The target is a DUF2267 domain-containing protein from Salinisphaera, possibly a single domain of it.

Target sequence: MPELGLATIDTSVQETNRWLDALMSELGTHDKQYAFQTLRAVLTTLRDRLPLDQCARFGAQLPLLIRGLYYEGFVPADVPKKYRRADEWRQAIARAGTHIGAEQAGIASRAVFRVLDRELDAGLMNKIGESLPDDIHAVVLH

Starting nanobody, numbered sequentially along the chain: QVQLVESGGGLVQVGGSLRLSCVVSGSISSLNVMGWYRQAPGKRREMVADITSSGSPGYAGSVKGRFTISRDNAKKTSYLQMNNVKPEDTGVYYCRLASYGDYWGQGTQVTVSS

Co-folded model of the target and the binder:
């Protein structure tokens, strides 16, 4: 394989691994599979809760492989979901990631959002937070 | 096949104005974000501004208040109005169309001179 032909793939893998390593640290785990599934569950839940404009803006800033996870199974006609309460958010996370119980969904959400805050533009993340209902926004702060 | 063509780059004096345009050809998803990025020599490419299909703009802090992004969906065109330009605005400006994947233009040079 030409090394130049693989550079985009190598970069995408490196970025994905960097995000997963950061998430493992935030979750306090060495289980990379758990971190990967947690990332998927939180990102797809966020995707479905955001207004469609903000869903697209956020997705545009994700690394390529992580954007693939973010858009897996996406049904734009069904978004945004309308629920406003923190317990509904936690239940949505638990449904998207059956390895996560509803009691652990808050921890998972905060851990992923700490990684997002580190990796993505602060202006974008502020706008994403403002797009969420206050009760849900409080869950993902920290 | 989707293609992006930038225009409007060139030489501009400090404090002056310049307008960049990006025309998209081909079929595009209605779920998209148009954007402008720039790259100065020896620096990484950075986001300057983006705009959603409904017209909601976003800006990097370094250009907020000086640059304005807009789009014309019928013409599949985005515009970057650069006002009160500074030497640090010098670089190659790239148009981006983002949806599930990315499309990039070839870039247009903007040079700010004193």
């Amino acid at each position: 394989m030409p090394e130049l032909g693989l550079a985009t793939i190598d970069t995408s893998v490196q970025e994905t691994n960097r995000w997963l390593d950061a998430l493992m640290s935030e979750l306090g785990t060495h289980d990379k599979q758990y971190a990967f599934q947690t990332l998927r569950a939180v990102l797809t839940t966020l995707r479905d809760r955001l207004p469609l404009d903000q869903c697209a803006r956020f997705g545009a800033q994700l690394p390529l492989l992580i954007r693939g996870l973010y858009y897996e199974g996406f049904v734009p006609a069904d978004v945004p979901k309308k629920y406003r309460r923190a317990d509904e958010w936690r239940q949505a996370i638990a449904r998207a990631g059956t390895h996560i119980g509803a009691e652990q969904a808050g921890i998972a959400s905060r851990a992923v959002f700490r990684v997002l805050d580190r990796e993505l533009d602060a202006g974008l993340m502020n706008k994403i937070g403002e797009s969420l209902p206050d009760d849900i926004h409080a869950v993902v702060l920290h | 096949q989707v293609q992006l063509v930038e225009s409007g780059g060139g030489l501009v004096q400090v404090g002056g104005s310049l307008r960049l345009s990006c025309v998209v050809s081909g079929s595009i998803s209605s779920l998209n974000v148009m954007g402008w990025y720039r790259q100065a020599p020896g620096k990484r490419r950075e986001m300057v501004a983006d705009i959603t299909s409904s017209g909601s703009p976003g800006y990097a802090g370094s250009v907020k208040g000086r640059f304005t992004i807009s789009r014309d969906n019928a013409k599949k065109t985005s515009y970057l109005q650069m006002n009160n330009v500074k030497p640090e605005d010098t670089g190659v400006y790239y148009c981006r169309l983002a949806s599930y994947g990315d499309y990039w233009g070839q870039g247009t040079q903007v040079t700010v001179s004193s």

All structures here are models, and every effect on binding is a computed estimate that no experiment has checked.

The first candidate puts threonine in place of Ser54, a residue in the nanobody's CDR2 that hydrogen bonds to the target's Asp53. Predicted binding is improved, and this design becomes the incumbent, the best so far and the base for further substitutions. Threonine keeps the bond, although the binder's Thr52 loses its own to the same aspartate. The added methyl group may help hold the hydroxyl in position.

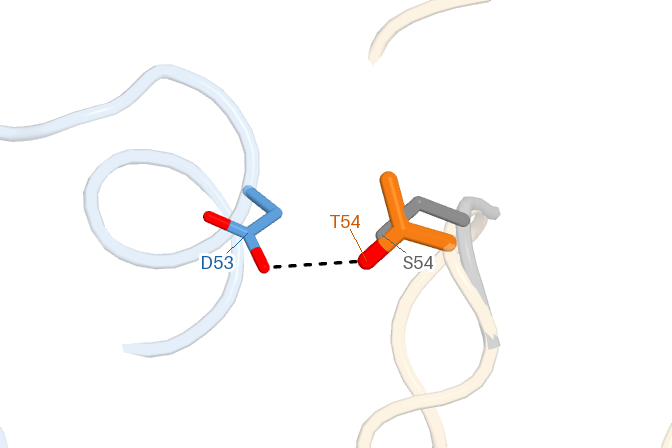
Threonine in place of Ser54 beside the target's Asp53, with the old side chain gray, the new one orange and target residues blue. Here and below, any dashes link polar atoms that lie close in one sampled model; a bond that most other predictions lack is treated as absent in the text.

Next comes tryptophan in place of Leu31, a CDR1 residue resting against the target's Leu52, Ala56, Tyr71 and Phe74. Predicted binding is essentially unchanged, so leucine stays. Tryptophan covers the same patch and hydrogen bonds to the backbone of target Leu52, while the binder's Tyr100 gains contact with Phe74. This greasy surface seems to accept the larger ring without rewarding it.

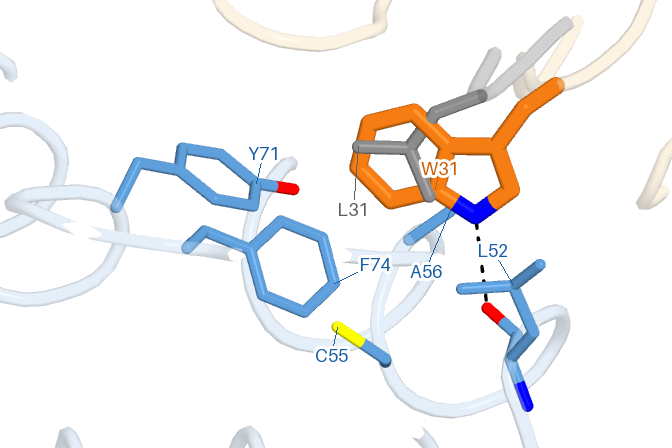
Tryptophan in place of Leu31, with target residues Leu52, Cys55, Ala56, Tyr71 and Phe74.

Back in CDR2, isoleucine is tried in place of Thr52, which lies against the target's Asp53 and Arg57. The calculation strongly disfavors it and gives no reliable bound arrangement. Both residues branch near the backbone, but isoleucine is larger and has no hydroxyl, probably a poor match for a spot between charged side chains.

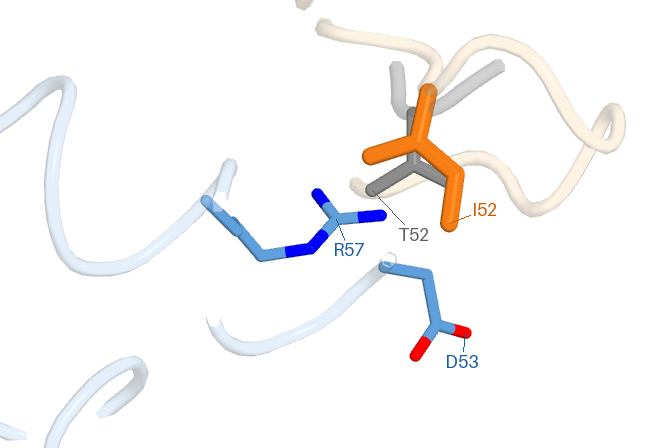
Isoleucine in place of Thr52, near the target's Asp53 and Arg57.

The following candidate has leucine in place of Arg96. This CDR3 arginine touches the target's Ala60 and hydrogen bonds to its backbone, but also sits near the like-charged target Arg67. The result is a large predicted loss, with the nanobody's placement left uncertain. Leucine cannot make that hydrogen bond, which may matter more than relieving the repulsion.

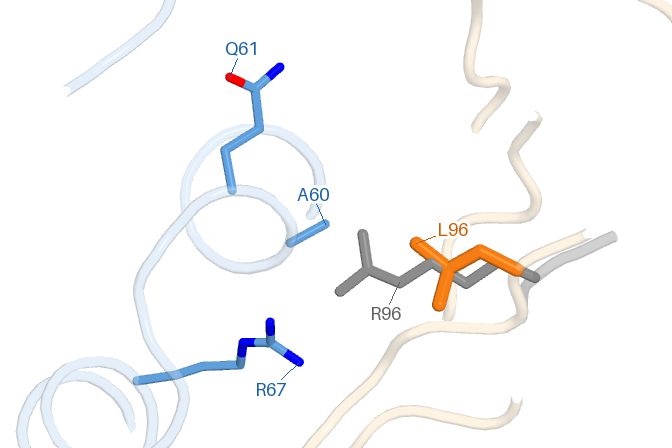
Leucine in place of Arg96, with the target's Ala60, Gln61 and Arg67.

Two CDR2 substitutions then arrive together: serine in place of Thr54, which bonds to the target's Asp53, and alanine in place of Pro57, which only grazes the target's Arg57. The pair is predicted to weaken binding and is dropped. Both positions keep their contacts, though the binder's Arg96 no longer nestles against target Ala60. Undoing the earlier threonine gain probably contributes, and alanine's share cannot be separated out.

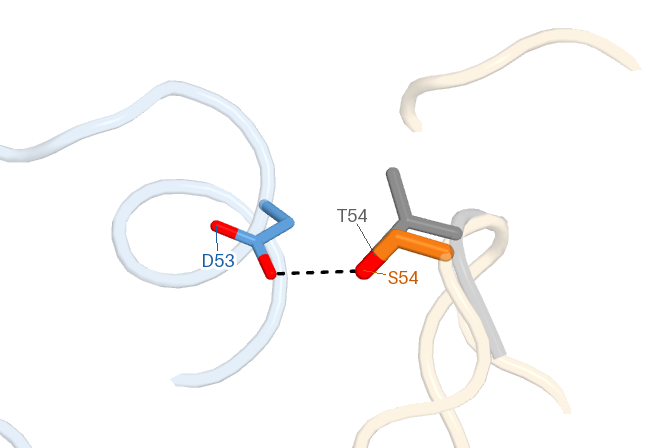
Serine in place of Thr54, beside the target's Asp53.

Another candidate places tyrosine in place of the binder's Leu31, on the patch formed by target Leu52, Ala56, Tyr71 and Phe74. Predicted binding is sharply reduced, and the complex cannot be modeled with confidence. Since tryptophan is tolerated, size alone is an unlikely cause. Tyrosine's hydroxyl may end up in nonpolar surroundings without a partner.

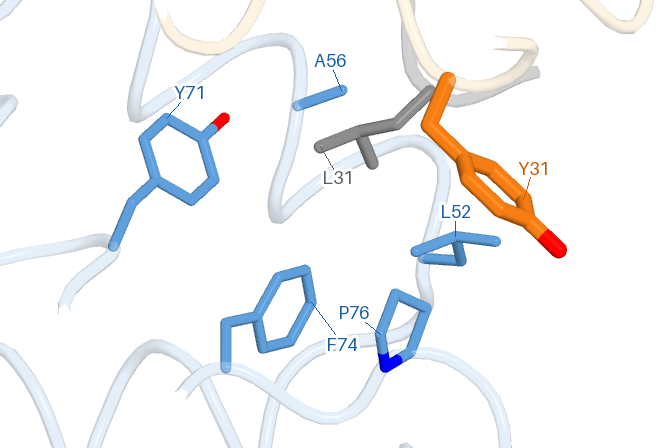
Tyrosine in place of Leu31, with target residues Leu52, Ala56, Tyr71, Phe74 and Pro76.

In CDR3, methionine goes in place of Tyr100, which leans on the target's Tyr71. This is disfavored by the calculation, and the incumbent stands. Methionine still reaches Tyr71, and the binder's Val33 picks up target Arg57, but its Leu31 slips away from Tyr71 and Phe74. A flexible chain may support this corner of the interface less well than a flat ring.

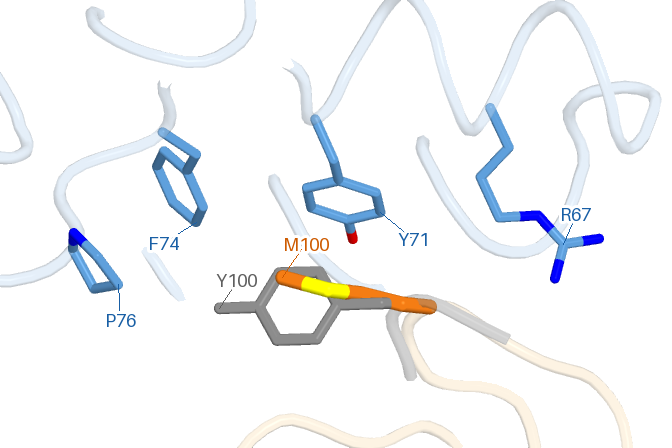
Methionine in place of Tyr100, with the target's Arg67, Tyr71, Phe74 and Pro76.

Lysine in place of Leu31 brings a positive charge to the CDR1 position touching target Leu52, Ala56, Tyr71 and Phe74. It is predicted to weaken binding greatly, and no dependable complex emerges. Burying a charge costs it its surrounding water, and these target residues offer no acid in return. That fits the tolerance of largely nonpolar tryptophan and the loss with tyrosine.

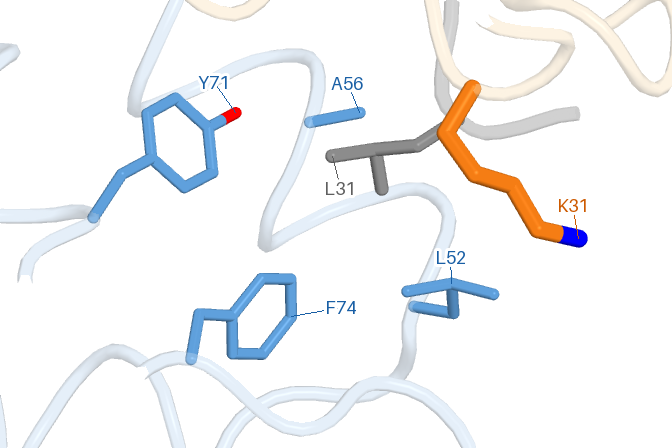
Lysine in place of Leu31, with the target's Leu52, Ala56, Tyr71 and Phe74.

With threonine in place of Tyr100, a short polar residue takes over the CDR3 position facing the target's Tyr71. The predicted loss is large, beyond that for methionine, and the binding mode is unresolved. Threonine probably lacks the reach and nonpolar surface to cover the target's ring.

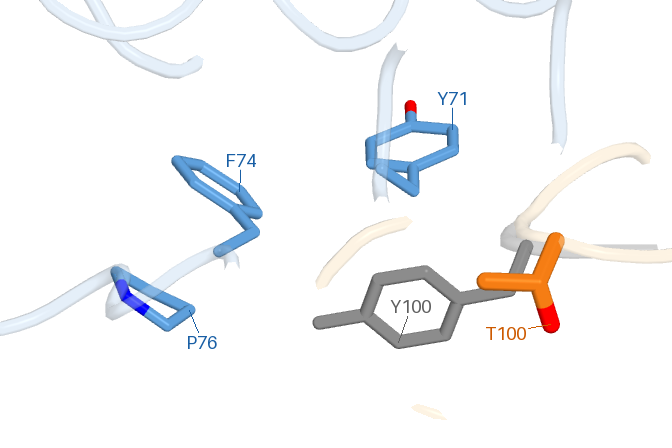
Threonine in place of Tyr100, with the target's Tyr71, Phe74 and Pro76.

The same contact with target Tyr71 is tested by leucine in place of the binder's Tyr100. Predicted binding is reduced, though less than with threonine, and tyrosine is retained. Leucine touches Tyr71, and the backbone of the binder's Pro57 gains a hydrogen bond to target Arg57, but Leu31 again loses the target's Tyr71 and Phe74. Aliphatic bulk appears to be only a partial substitute for the aromatic ring.

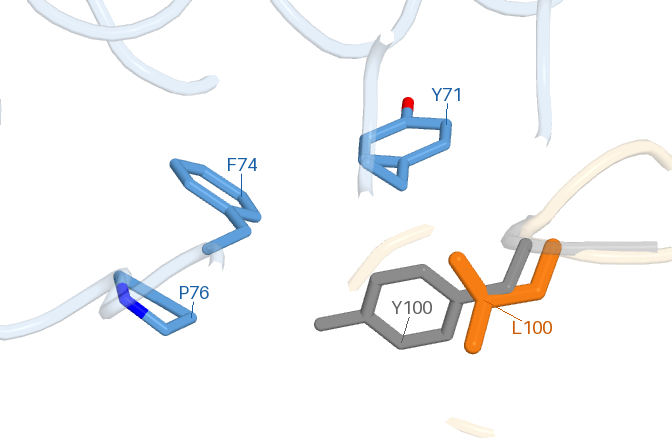
Leucine in place of Tyr100, with the target's Tyr71, Phe74 and Pro76.

The next substitution is tryptophan in place of Asp50, the CDR2 residue that forms a salt bridge with the target's Arg57. It is heavily disfavored by the calculation, which finds no convincing way to seat the nanobody. The change removes the arginine's countercharge and adds considerable bulk, and either could be responsible.

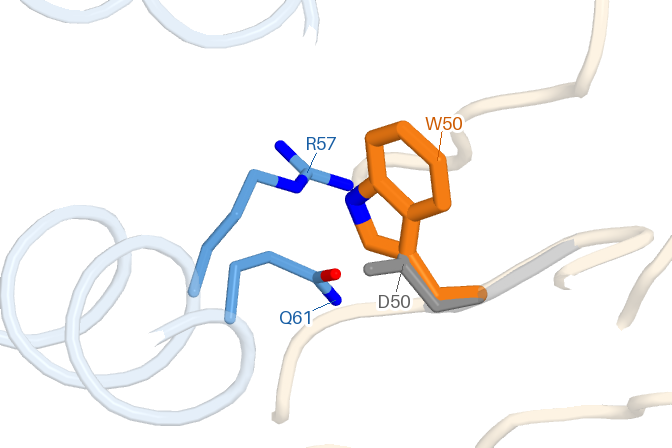
Tryptophan in place of Asp50, laid onto the earlier design's pose, with the target's Arg57 and Gln61.

Arginine is then tried in place of the binder's Pro57, which makes only glancing contact with the target's Arg57. Predicted binding is much reduced, with no trustworthy model of the complex. Repulsion between the arginines is possible, but so is a loss of the shape that proline's ring imposes on CDR2.

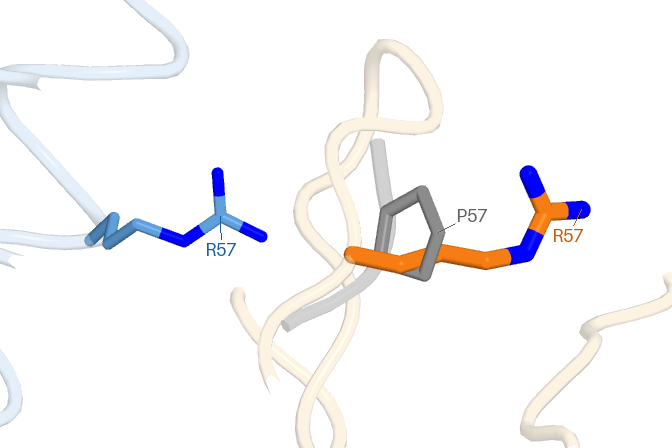
Arginine in place of the binder's Pro57, laid onto the earlier design's pose, with the target's Arg57.

A further CDR2 candidate combines aspartate in place of Ser56 with phenylalanine in place of Gly58. The serine hydrogen bonds to the target's Arg57 through side chain and backbone, while the glycine scarcely reaches it. The calculation favors the pair, and both pass into the new incumbent.

Asp56 keeps the backbone bond, forms salt bridges with target Arg57 and Lys127, and hydrogen bonds to Gln54, while Phe58 settles against target Gly123 and Leu124. Matched charges and new nonpolar contact plausibly outweigh the aspartate's closeness to target Asp53 and the binder's Val33 losing touch with target Ala56. Neither substitution is tested alone, so the credit belongs to the pair.

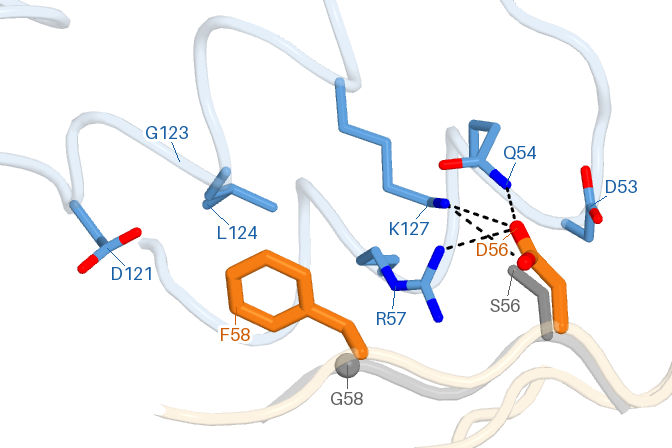
Aspartate in place of Ser56 and phenylalanine in place of Gly58, with target residues Asp53, Gln54, Arg57, Asp121, Gly123, Leu124 and Lys127.

On this background, glutamate goes in place of Asp102, the CDR3 residue in a salt bridge with the target's Arg67. A large predicted loss follows, and the bound geometry becomes uncertain. The charge is the same, so the extra methylene may carry the carboxylate out of position. Even a conservative substitution can be costly.

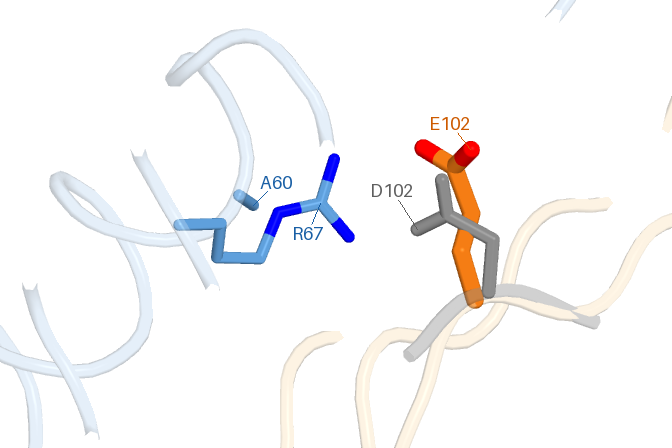
Glutamate in place of Asp102, laid onto the earlier design's pose, with the target's Ala60 and Arg67.

Also in CDR3, tyrosine is put in place of Ala98, which sits against the target's Ala60. This is predicted to weaken binding substantially and is discarded. Yet the new ring touches target Ala56, Gly59, Ala60 and Arg67 and hydrogen bonds to Tyr71. Elsewhere, the binder's Val33 regains target Ala56 and its Ser53 bonds to target Asp53, while its Leu31 loses Tyr71 and Phe74. These contacts do not explain so large a loss, though crowding against the helix is one possibility.

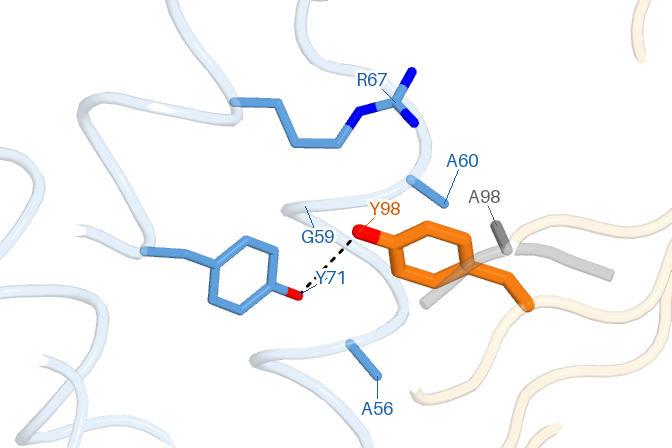
Tyrosine in place of Ala98, with the target's Ala56, Gly59, Ala60, Arg67 and Tyr71.

Glutamine in place of Pro57 alters a CDR2 residue that now brushes the target's Arg57 and Lys127. The calculation strongly disfavors it, and the nanobody has no well-defined position. Glutamine is neutral, so repulsion cannot be the common cause of the losses here. A role for proline in shaping the loop would fit glutamine, arginine and the candidate containing alanine.

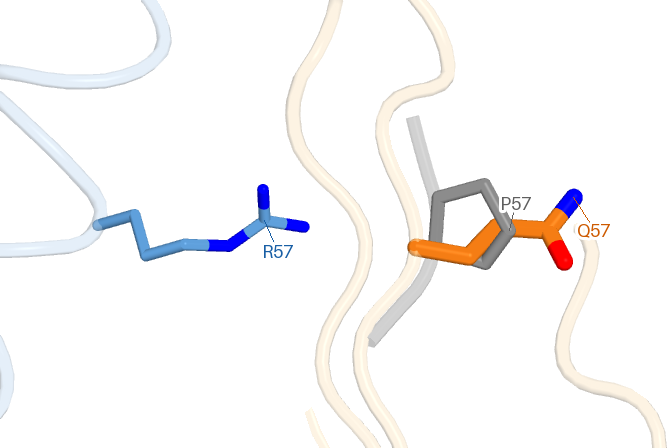
Glutamine in place of the binder's Pro57, laid onto the earlier design's pose, with the target's Arg57.

Another candidate has proline in place of Ser99, a CDR3 residue in faint contact with the target's Arg67 and Tyr71. It brings a predicted gain and becomes the incumbent. Proline fits against target Ala56, Gly59, Ala60 and Tyr71, and the binder's Val33 recovers Ala56, although its Leu31 loses Ala56, Tyr71 and Phe74. The compact ring probably suits the flat helix face formed by small residues, and it may also stiffen the loop.

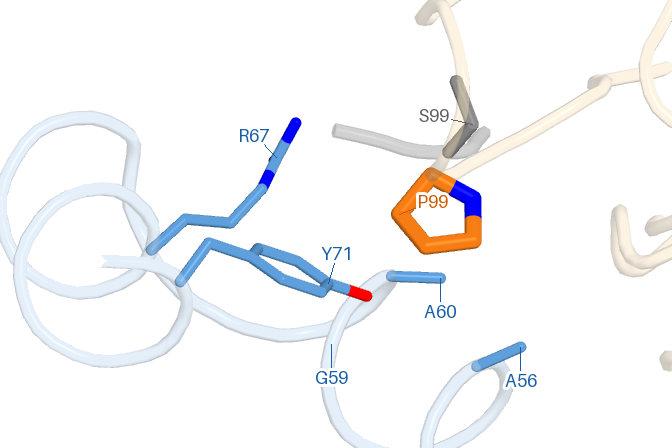
Proline in place of Ser99, with the target's Ala56, Gly59, Ala60, Arg67 and Tyr71.

That incumbent is the best design overall, carrying Thr54, Asp56, Phe58 and Pro99. Its interface is modeled with confidence, and its predicted binding is greatly improved over the starting nanobody.

Final sequence: QVQLVESGGGLVQVGGSLRLSCVVSGSISSLNVMGWYRQAPGKRREMVADITSTGDPFYAGSVKGRFTISRDNAKKTSYLQMNNVKPEDTGVYYCRLAPYGDYWGQGTQVTVSS

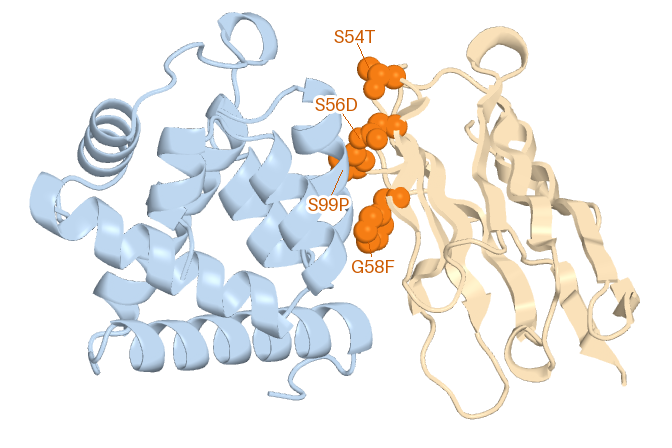
The whole final complex, with the target pale blue, the binder pale orange and side chains that differ from the start as orange spheres.

Against this target, the predictions favor a polar CDR2 that surrounds the target's Arg57. The binder's Asp50 and Asp56 supply negative charge, with Asp56 also reaching target Lys127, while threonines at binder positions 52 and 54 face target Asp53. The binder's Phe58, favored together with Asp56, extends the interface to target Gly123 and Leu124, and proline is preferred at binder position 57 despite its slight contact.

In CDR3, the predictions favor compact Ala98 and Pro99 against the target's Ala56, Gly59 and Ala60 surface, and an aromatic Tyr100 against target Tyr71. They also favor keeping Arg96 for its bond to the backbone of target Ala60, and the short Asp102 opposite target Arg67. The binder's Val33, against target Ala56 and Arg57, and its framework Tyr37, bonded to target Gln61, contribute contacts but are never varied.

The calculations argue against large hydrophobic residues at binder positions 50 and 52, a bulky ring at 98, leucine at 96, a longer acid at 102, and replacing Pro57 or Tyr100. Lysine and tyrosine are also disfavored at binder position 31, although those tests precede the loss of its contacts in the final model.